# Side-chain changes in a minibinder against ribosomal-protein-alanine N-acetyltransferase

The target is ribosomal-protein-alanine N-acetyltransferase from Chloroflexota.

Target sequence: MALPLISPMVPDDLDAVMRLERQCFREPWSRRMYLSDLTNNELATYLVVRPGEGSVEGALPPILAYGGFWLMVDEAHIATIASHPDWRGCGLGLWLMLALLDRAMARGATVSTLEVRAGNRSARLLYEKLGYQVAGVRYRYYRDGEDGLILTTPPLDGPAMRERMTMVRAAVVEKLMRRFVIASST

Starting binder sequence: MTRRERLERLLRIVERALGEVEASWEIAREDYGDVDERDERSMPRAHRWLFRDRRYLERIRSGVRRLLAE

This is the structural model for those sequences.
Amino acid sequence: MALPLISPMVPDDLDAVMRLERQCFREPWSRRMYLSDLTNNELATYLVVRPGEGSVEGALPPILAYGGFWLMVDEAHIATIASHPDWRGCGLGLWLMLALLDRAMARGATVSTLEVRAGNRSARLLYEKLGYQVAGVRYRYYRDGEDGLILTTPPLDGPAMRERMTMVRAAVVEKLMRRFVIASST
Amino acid sequence: MTRRERLERLLRIVERALGEVEASWEIAREDYGDVDERDERSMPRAHRWLFRDRRYLERIRSGVRRLLAE
């Protein structure tokens, strides 16, 4: 197996995306929401993580993770991010976030912001690795009464953020190599 | 670019962003029903963050329009 491939989401991906969306979120987006963003929304960028070249057919799901952002002036708002439930914890979410932030910076983003359930510890730990910090709390924000956190990065082009992303990228690539390349040969 | 030209460009960017927010809300209204654009908590997850961004963008638009009128 090779490292997972990250590429733009296209409408042909939506069958697989919608299956994951319904597994990953209590309030899934509709297919129309994704299709509209893919075809009509110049602010939006969506990526998918796919099995790498040379993967055994049927050994991996067709999409391992997906996510996207809207570029709001100079702010990349992470609109959604999800990993396949059976493949969490191996670095795919972090790998995808790095790619999203790279794309956002290339388009002129200087900061990234997102919202997360206060009780979603695994997601919060992922974002903290990338330098997101709590910028606000919205009490009982979600329909089930859970608080929402607003997280924001420091300036993406600052020296502290560049160093952080370099270190995180090296660590996540090593982790993915062990999971998808080295492990597959044993 | 002049100060006026920079403000006009920012205004176009903000107005385009507001247009995309409004388009996304129209889809939400059609797909989920019972969405009150004045009540952040009535929004499905995918659209709740847009509620706050809409208000932020509206404030920028108002400020830029004021500066252009001076």
């Amino acid at each position: 197996m090779a490292l997972p491939l990250i590429s733009p989401m296209v409408p042909d991906d939506l069958d697989a995306v919608m299956r994951l969306e319904r597994q990953c979120f209590r309030e899934p987006w509709s297919r129309r929401m994704y299709l509209s963003d893919l075809t009509n929304n110049e602010l939006a960028t969506y990526l998918v993580v796919r099995p790498g070249e040379g993967s055994v057919e049927g050994a991996l799901p067709p999409i391992l993770a997906y996510g996207g952002f809207w570029l709001m002036v100079d702010e990349a708002h992470i609109a959604t991010i999800a990993s396949h439930p059976d493949w969490r914890g191996c670095g795919l979410g972090l790998w995808l976030m790095l790619a999203l932030l790279d794309r956002a910076m290339a388009r002129g983003a200087t900061v990234s912001t997102l919202e997360v359930r206060a009780g979603n510890r695994s997601a919060r730990l992922l974002y903290e690795k990338l330098g997101y910090q709590v910028a606000g709390v919205r009490y009982r924000y979600y329909r089930d009464g859970e608080d929402g956190l607003i997280l924001t990065t420091p300036p993406l082009d600052g020296p502290a953020m560049r160093e952080r992303m370099t270190m995180v990228r090296a660590a996540v690539v090593e982790k993915l190599m062990r999971r998808f390349v080295i492990a597959s040969s044993t | 670019m002049t100060r006026r030209e920079r403000l006009e460009r920012l205004l176009r960017i903000v107005e385009r962003a507001l247009g995309e927010v409004e388009a996304s809300w129209e889809i939400a209204r059609e797909d989920y029903g019972d969405v009150d654009e004045r009540d952040e908590r009535s929004m499905p997850r995918a659209h709740r963050w847009l509620f706050r961004d809409r208000r932020y963008l509206e404030r920028i638009r108002s400020g830029v329009r004021r500066l252009l009128a001076e």

All structures and binding outcomes here are computed predictions, not measurements.

## His47Asp

Changing His47 to Asp in the binder's second helix gives a poorer predicted binder than the starting design. The histidine rests against target Met33, and the mutant cannot be placed reliably. A carboxylate may be unwelcome beside that nonpolar side chain. The starting sequence remains the working design.

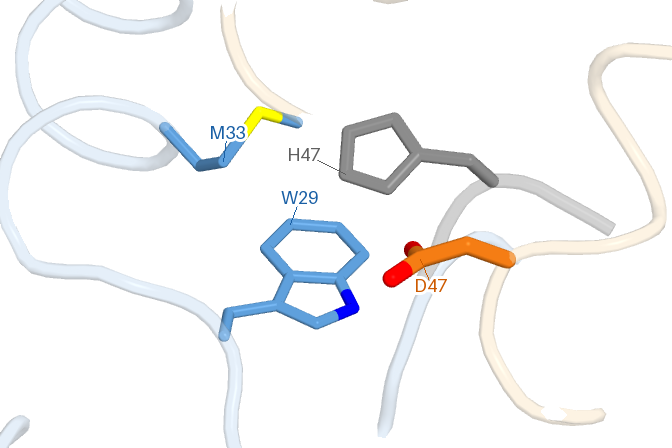
His47Asp overlaid on the earlier pose near target Trp29 and Met33, with the old side chain gray, the new one orange and target residues blue. Here and below, any dashes link polar atoms that lie close in one sampled model; the discussion ignores those that don't recur across predictions.

## Ser24Glu

The Ser24Glu mutant, altered in the binder's first helix, ranks worse and is dropped. Serine lies against target Trp70, whereas glutamate leaves the binding mode uncertain. The larger, charged side chain may be hard to accommodate beside the ring.

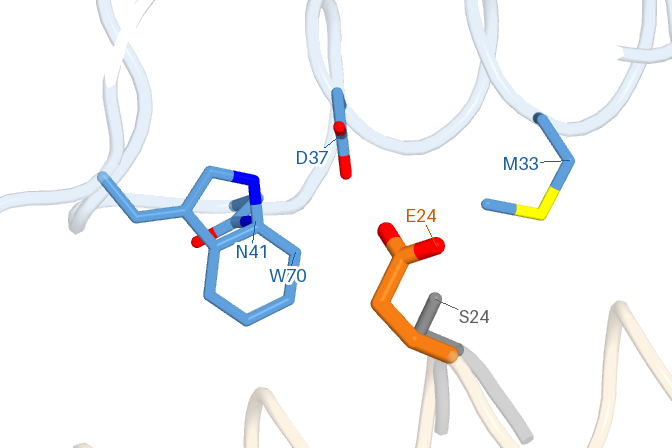
Ser24Glu overlaid on the earlier pose, with target Met33, Asp37, Asn41 and Trp70.

## Ala17Arg

Ala17Arg, also in the first helix, makes a poorer predicted binder and is not kept. Alanine only grazes target Leu43, and the mutant has no dependable placement. Arginine plausibly brings too much bulk and charge to this nonpolar spot.

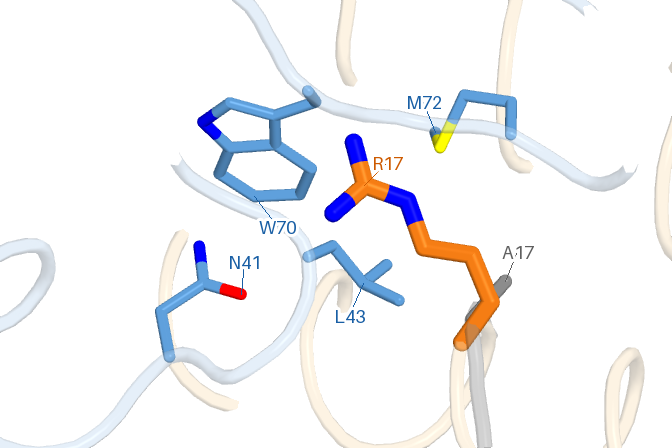
Ala17Arg overlaid on the earlier pose, with target Asn41, Leu43, Trp70 and Met72.

## Arg45Trp

With Arg45Trp in the second helix, the ranking is essentially unchanged, and the working design keeps arginine. Arg45 forms a salt bridge with target Glu21, lies against Phe25 and Trp29, and hydrogen-bonds to Glu27. Tryptophan merely brushes Glu27, and binder Arg48 loses its salt bridge to that residue. The contacts do not explain why these losses cost so little.

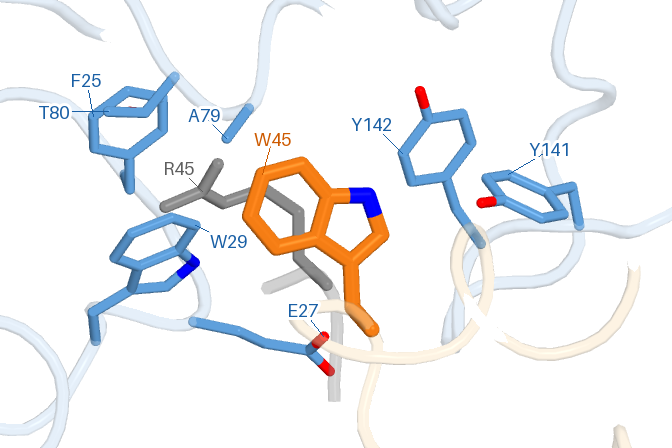
Arg45Trp with target residues including Phe25, Glu27 and Trp29.

## Arg16Glu and Glu20Asp

Together, Arg16Glu and Glu20Asp in the first helix rank worse, and neither is retained. Arg16 pairs with target Glu42, while Glu20 touches target Asn41, Leu43 and Trp70. The mutant's position on the target is uncertain. Charge repulsion at 16 or shorter reach at 20 could be responsible.

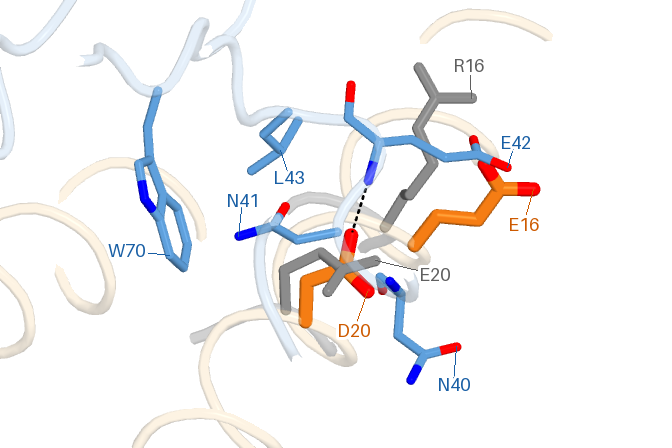
Arg16Glu and Glu20Asp with target Asn40, Asn41, Glu42, Leu43 and Trp70.

## Trp49Phe and Leu50Phe

Combining Trp49Phe and Leu50Phe in the second helix yields a far better predicted binder, which becomes the working design. Phe49 keeps the tryptophan's contacts with target Trp70, His77 and Ala79, gives up Glu115 and gains Trp29. Phe50 retains the leucine's contact with target Trp70 and adds Met33. Binder Val21 now also meets Trp70. The phenyl rings seem to fill this largely nonpolar surface better, although neither change can be credited alone.

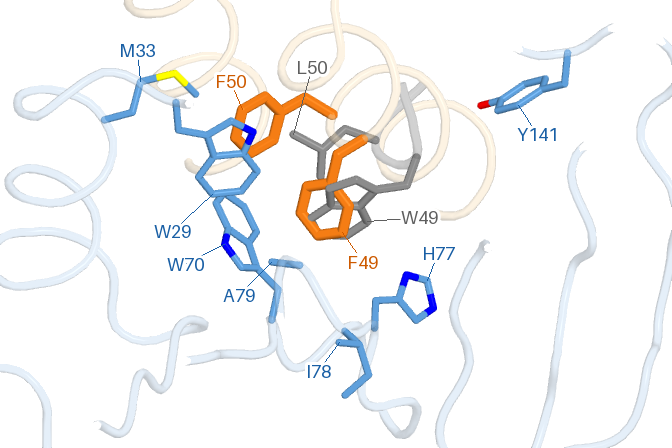
Trp49Phe and Leu50Phe with target residues including Trp29, Met33, Trp70, His77 and Ala79.

## Arg48Met

Arg48Met, in the second helix, ranks far worse and is discarded. Arginine forms a salt bridge with target Glu27 and lies along Tyr141 and Tyr142, while methionine keeps only Tyr141. The site appears to need a positive charge as well as a long side chain.

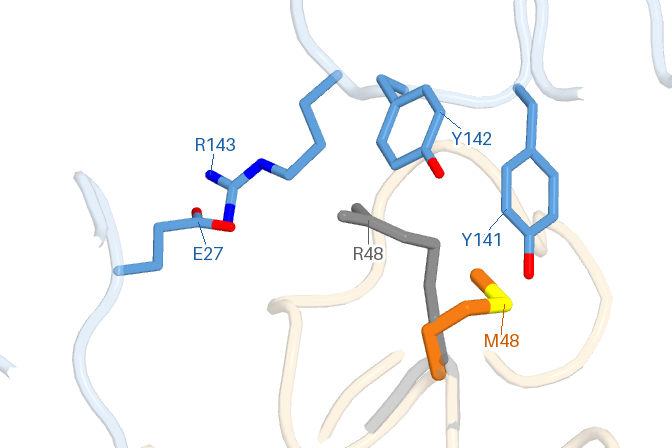
Arg48Met with target Glu27, Tyr141, Tyr142 and Arg143.

## Arg41Glu and Phe49Met

The mutant carrying Arg41Glu in the binder's loop and Phe49Met is a far poorer predicted binder, so both changes are dropped. Glu41 gains a salt bridge with target Arg140 but loses the arginine's hydrogen bond to that residue's backbone and its contact with Tyr141. Met49 still touches target Trp29, Trp70 and Ala79, but not His77. Either change could cause the decline, and the new salt bridge does not offset it.

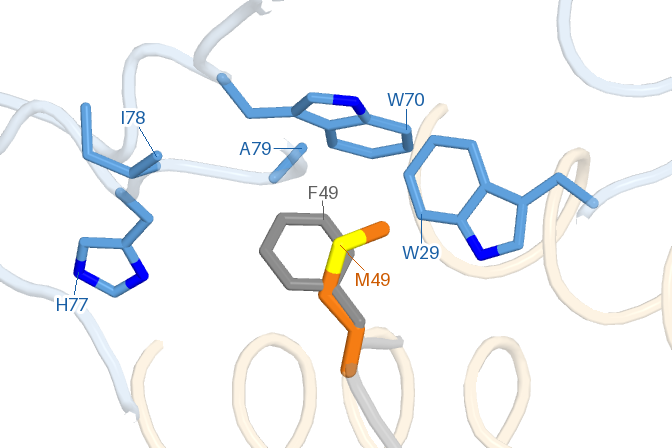
Phe49Met with target Trp29, Trp70, His77, Ile78 and Ala79.

## Phe49Ile

On its own, Phe49Ile ranks worse, so phenylalanine stays. Isoleucine touches target Trp29 but no longer reaches Trp70, His77 or Ala79, and binder Glu40 and Arg41 lose contact with target Tyr141. A short, branched side chain apparently cannot span the site as a flat ring does.

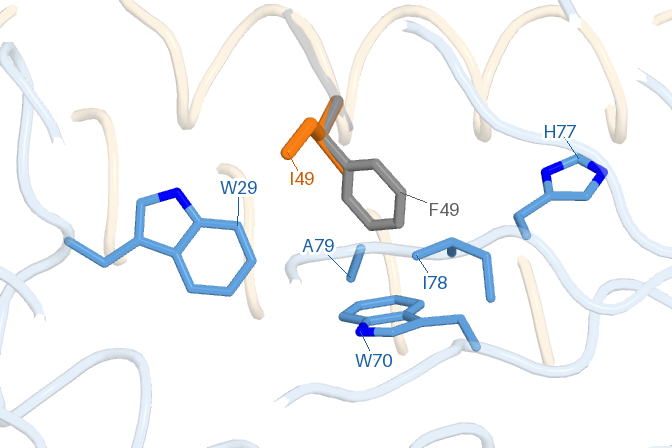
Phe49Ile with target Trp29, Trp70, His77, Ile78 and Ala79.

## Glu30Leu

Glu30Leu, late in the first helix, produces a far poorer predicted binder and is set aside. The glutamate's salt bridge with target Arg32 gives way to a glancing contact. Leucine cannot complement the arginine's charge, which probably accounts for much of the decline.

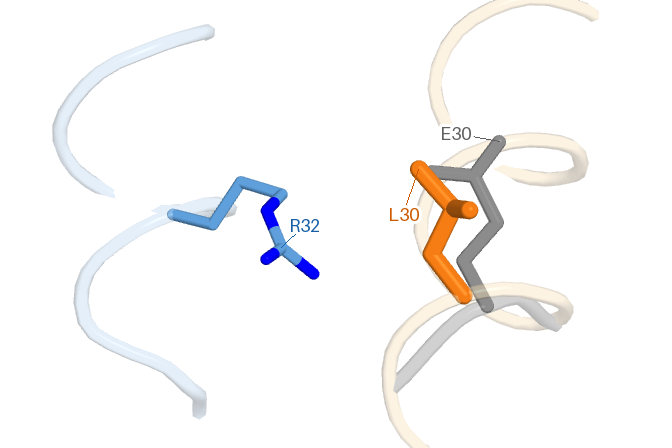
Glu30Leu with target Arg32.

## Asp31Arg

The neighboring change, Asp31Arg, ranks far worse and is not adopted. Aspartate hydrogen-bonds to target Ser30 and also pairs with Arg32. The mutant has no reliable binding mode, consistent with repulsion between the new arginine and target Arg32.

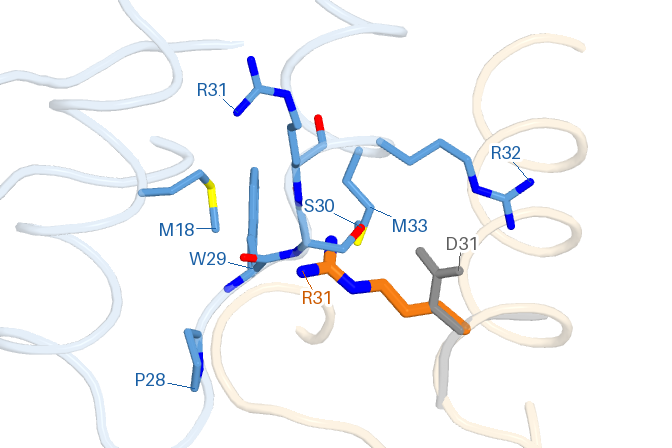
Asp31Arg overlaid on the earlier pose, with target residues including Ser30, Arg31 and Arg32.

## Glu20Tyr

Glu20Tyr gives a better predicted binder and joins the working design. Glutamate at this stage touches target Asn41 and Leu43, and tyrosine extends the contact to Asn40, Glu42 and Trp70. The ring likely helps by covering more of this mixed polar and nonpolar surface while removing a negative charge near Glu42.

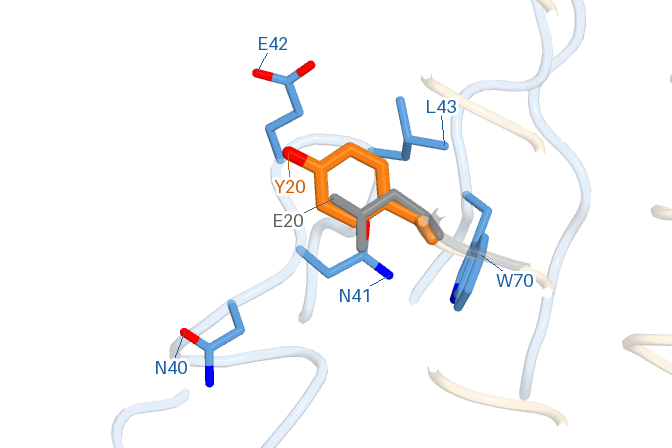
Glu20Tyr with target Asn40, Asn41, Glu42, Leu43 and Trp70.

## Ser24His and Arg45Met

Pairing Ser24His with Arg45Met ranks far worse, and the working design takes neither. His24 keeps the contact with target Trp70 and adds Asp37. Met45 stays on target Glu27 and reaches Tyr141 and Tyr142, but loses the arginine's links to Glu21, Phe25, Trp29 and Thr80. Since tryptophan was tolerated at 45, losing arginine need not be the cause, and crowding at 24 is also possible.

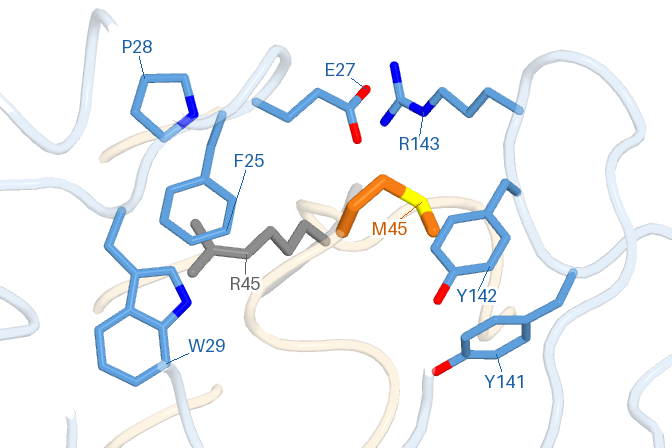
Arg45Met with target residues including Phe25, Glu27, Trp29, Tyr141 and Tyr142.

## Asp53Gln

Asp53Gln, in the second helix, ranks better and is carried forward. Both side chains touch target Met72 and His77 and hydrogen-bond to His77, so these contacts do not explain the gain. Removing a negative charge may help, as Asp53 lies near target Glu75 in the starting design. Binder Ala17 also gains contact with target Leu43.

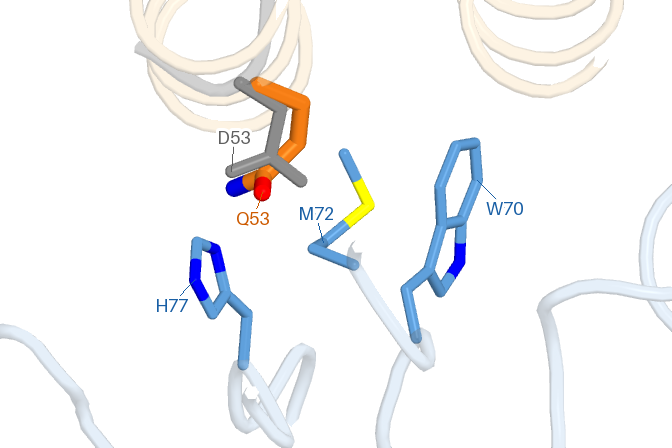
Asp53Gln with target Trp70, Met72 and His77.

## Phe50Tyr

Phe50Tyr leaves predicted binding about level, and phenylalanine is retained. Either ring sits against target Met33 and Trp70. The added hydroxyl seems to be tolerated without finding a partner.

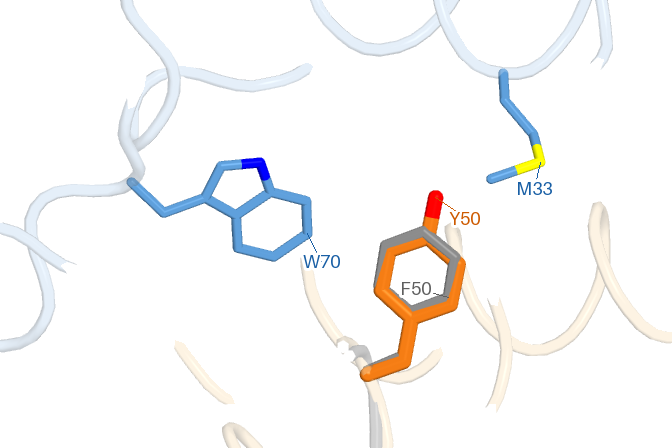
Phe50Tyr with target Met33 and Trp70.

## Ser24Val

The Ser24Val mutant is a poorer predicted binder, so serine stays. Valine preserves the contact with target Trp70, and binder Phe50 gains one with Trp29, so the contacts offer no clear explanation. Every larger residue tried at 24 appears in a worse-ranked mutant, which suggests limited room.

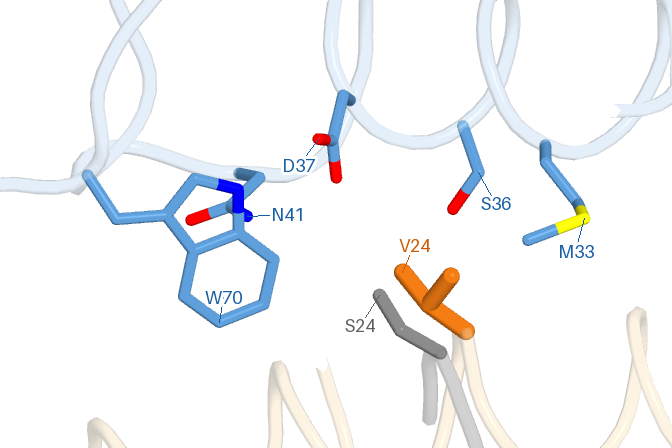
Ser24Val with target Met33, Ser36, Asp37, Asn41 and Trp70.

## Final design

The best design carries Glu20Tyr, Trp49Phe, Leu50Phe and Asp53Gln. It is a far better predicted binder than the starting design, and its interface is modelled with confidence.

Final binder sequence: MTRRERLERLLRIVERALGYVEASWEIAREDYGDVDERDERSMPRAHRFFFRQRRYLERIRSGVRRLLAE

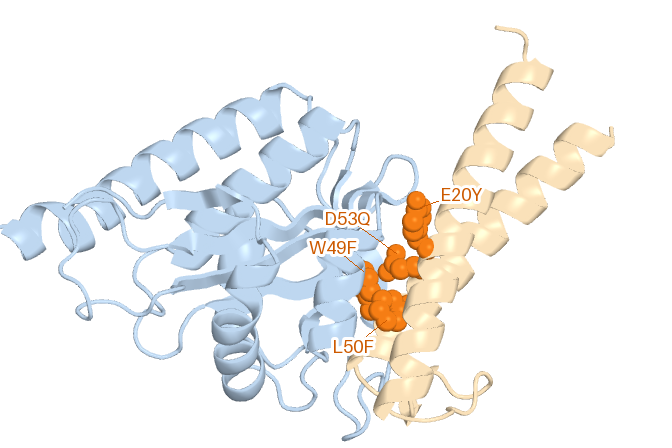
The final complex, with the target pale blue, the binder pale orange and side chains that differ from the start as orange spheres.

## What the predictions favor

The predictions favor aromatic side chains against the target surface formed by Trp29, Met33, Trp70 and Ala79: phenylalanine at binder position 49, and phenylalanine or tyrosine at 50. Tyrosine at 20 suits the target stretch from Asn40 to Leu43, and neutral glutamine at 53 is preferred to aspartate beside target His77.

Around this core, they favor complementary charges, with binder Glu30 and Asp31 facing target Arg32 and binder Arg48 facing target Glu27. Binder Arg16 pairs with target Glu42, though it is not tested alone. Binder Arg45 is well connected, yet tryptophan ranks similarly there.

Changes to avoid are removing or reversing the charges at binder positions 30, 31 and 48, enlarging Ser24, and placing arginine at 17, aspartate at 47 or isoleucine at 49.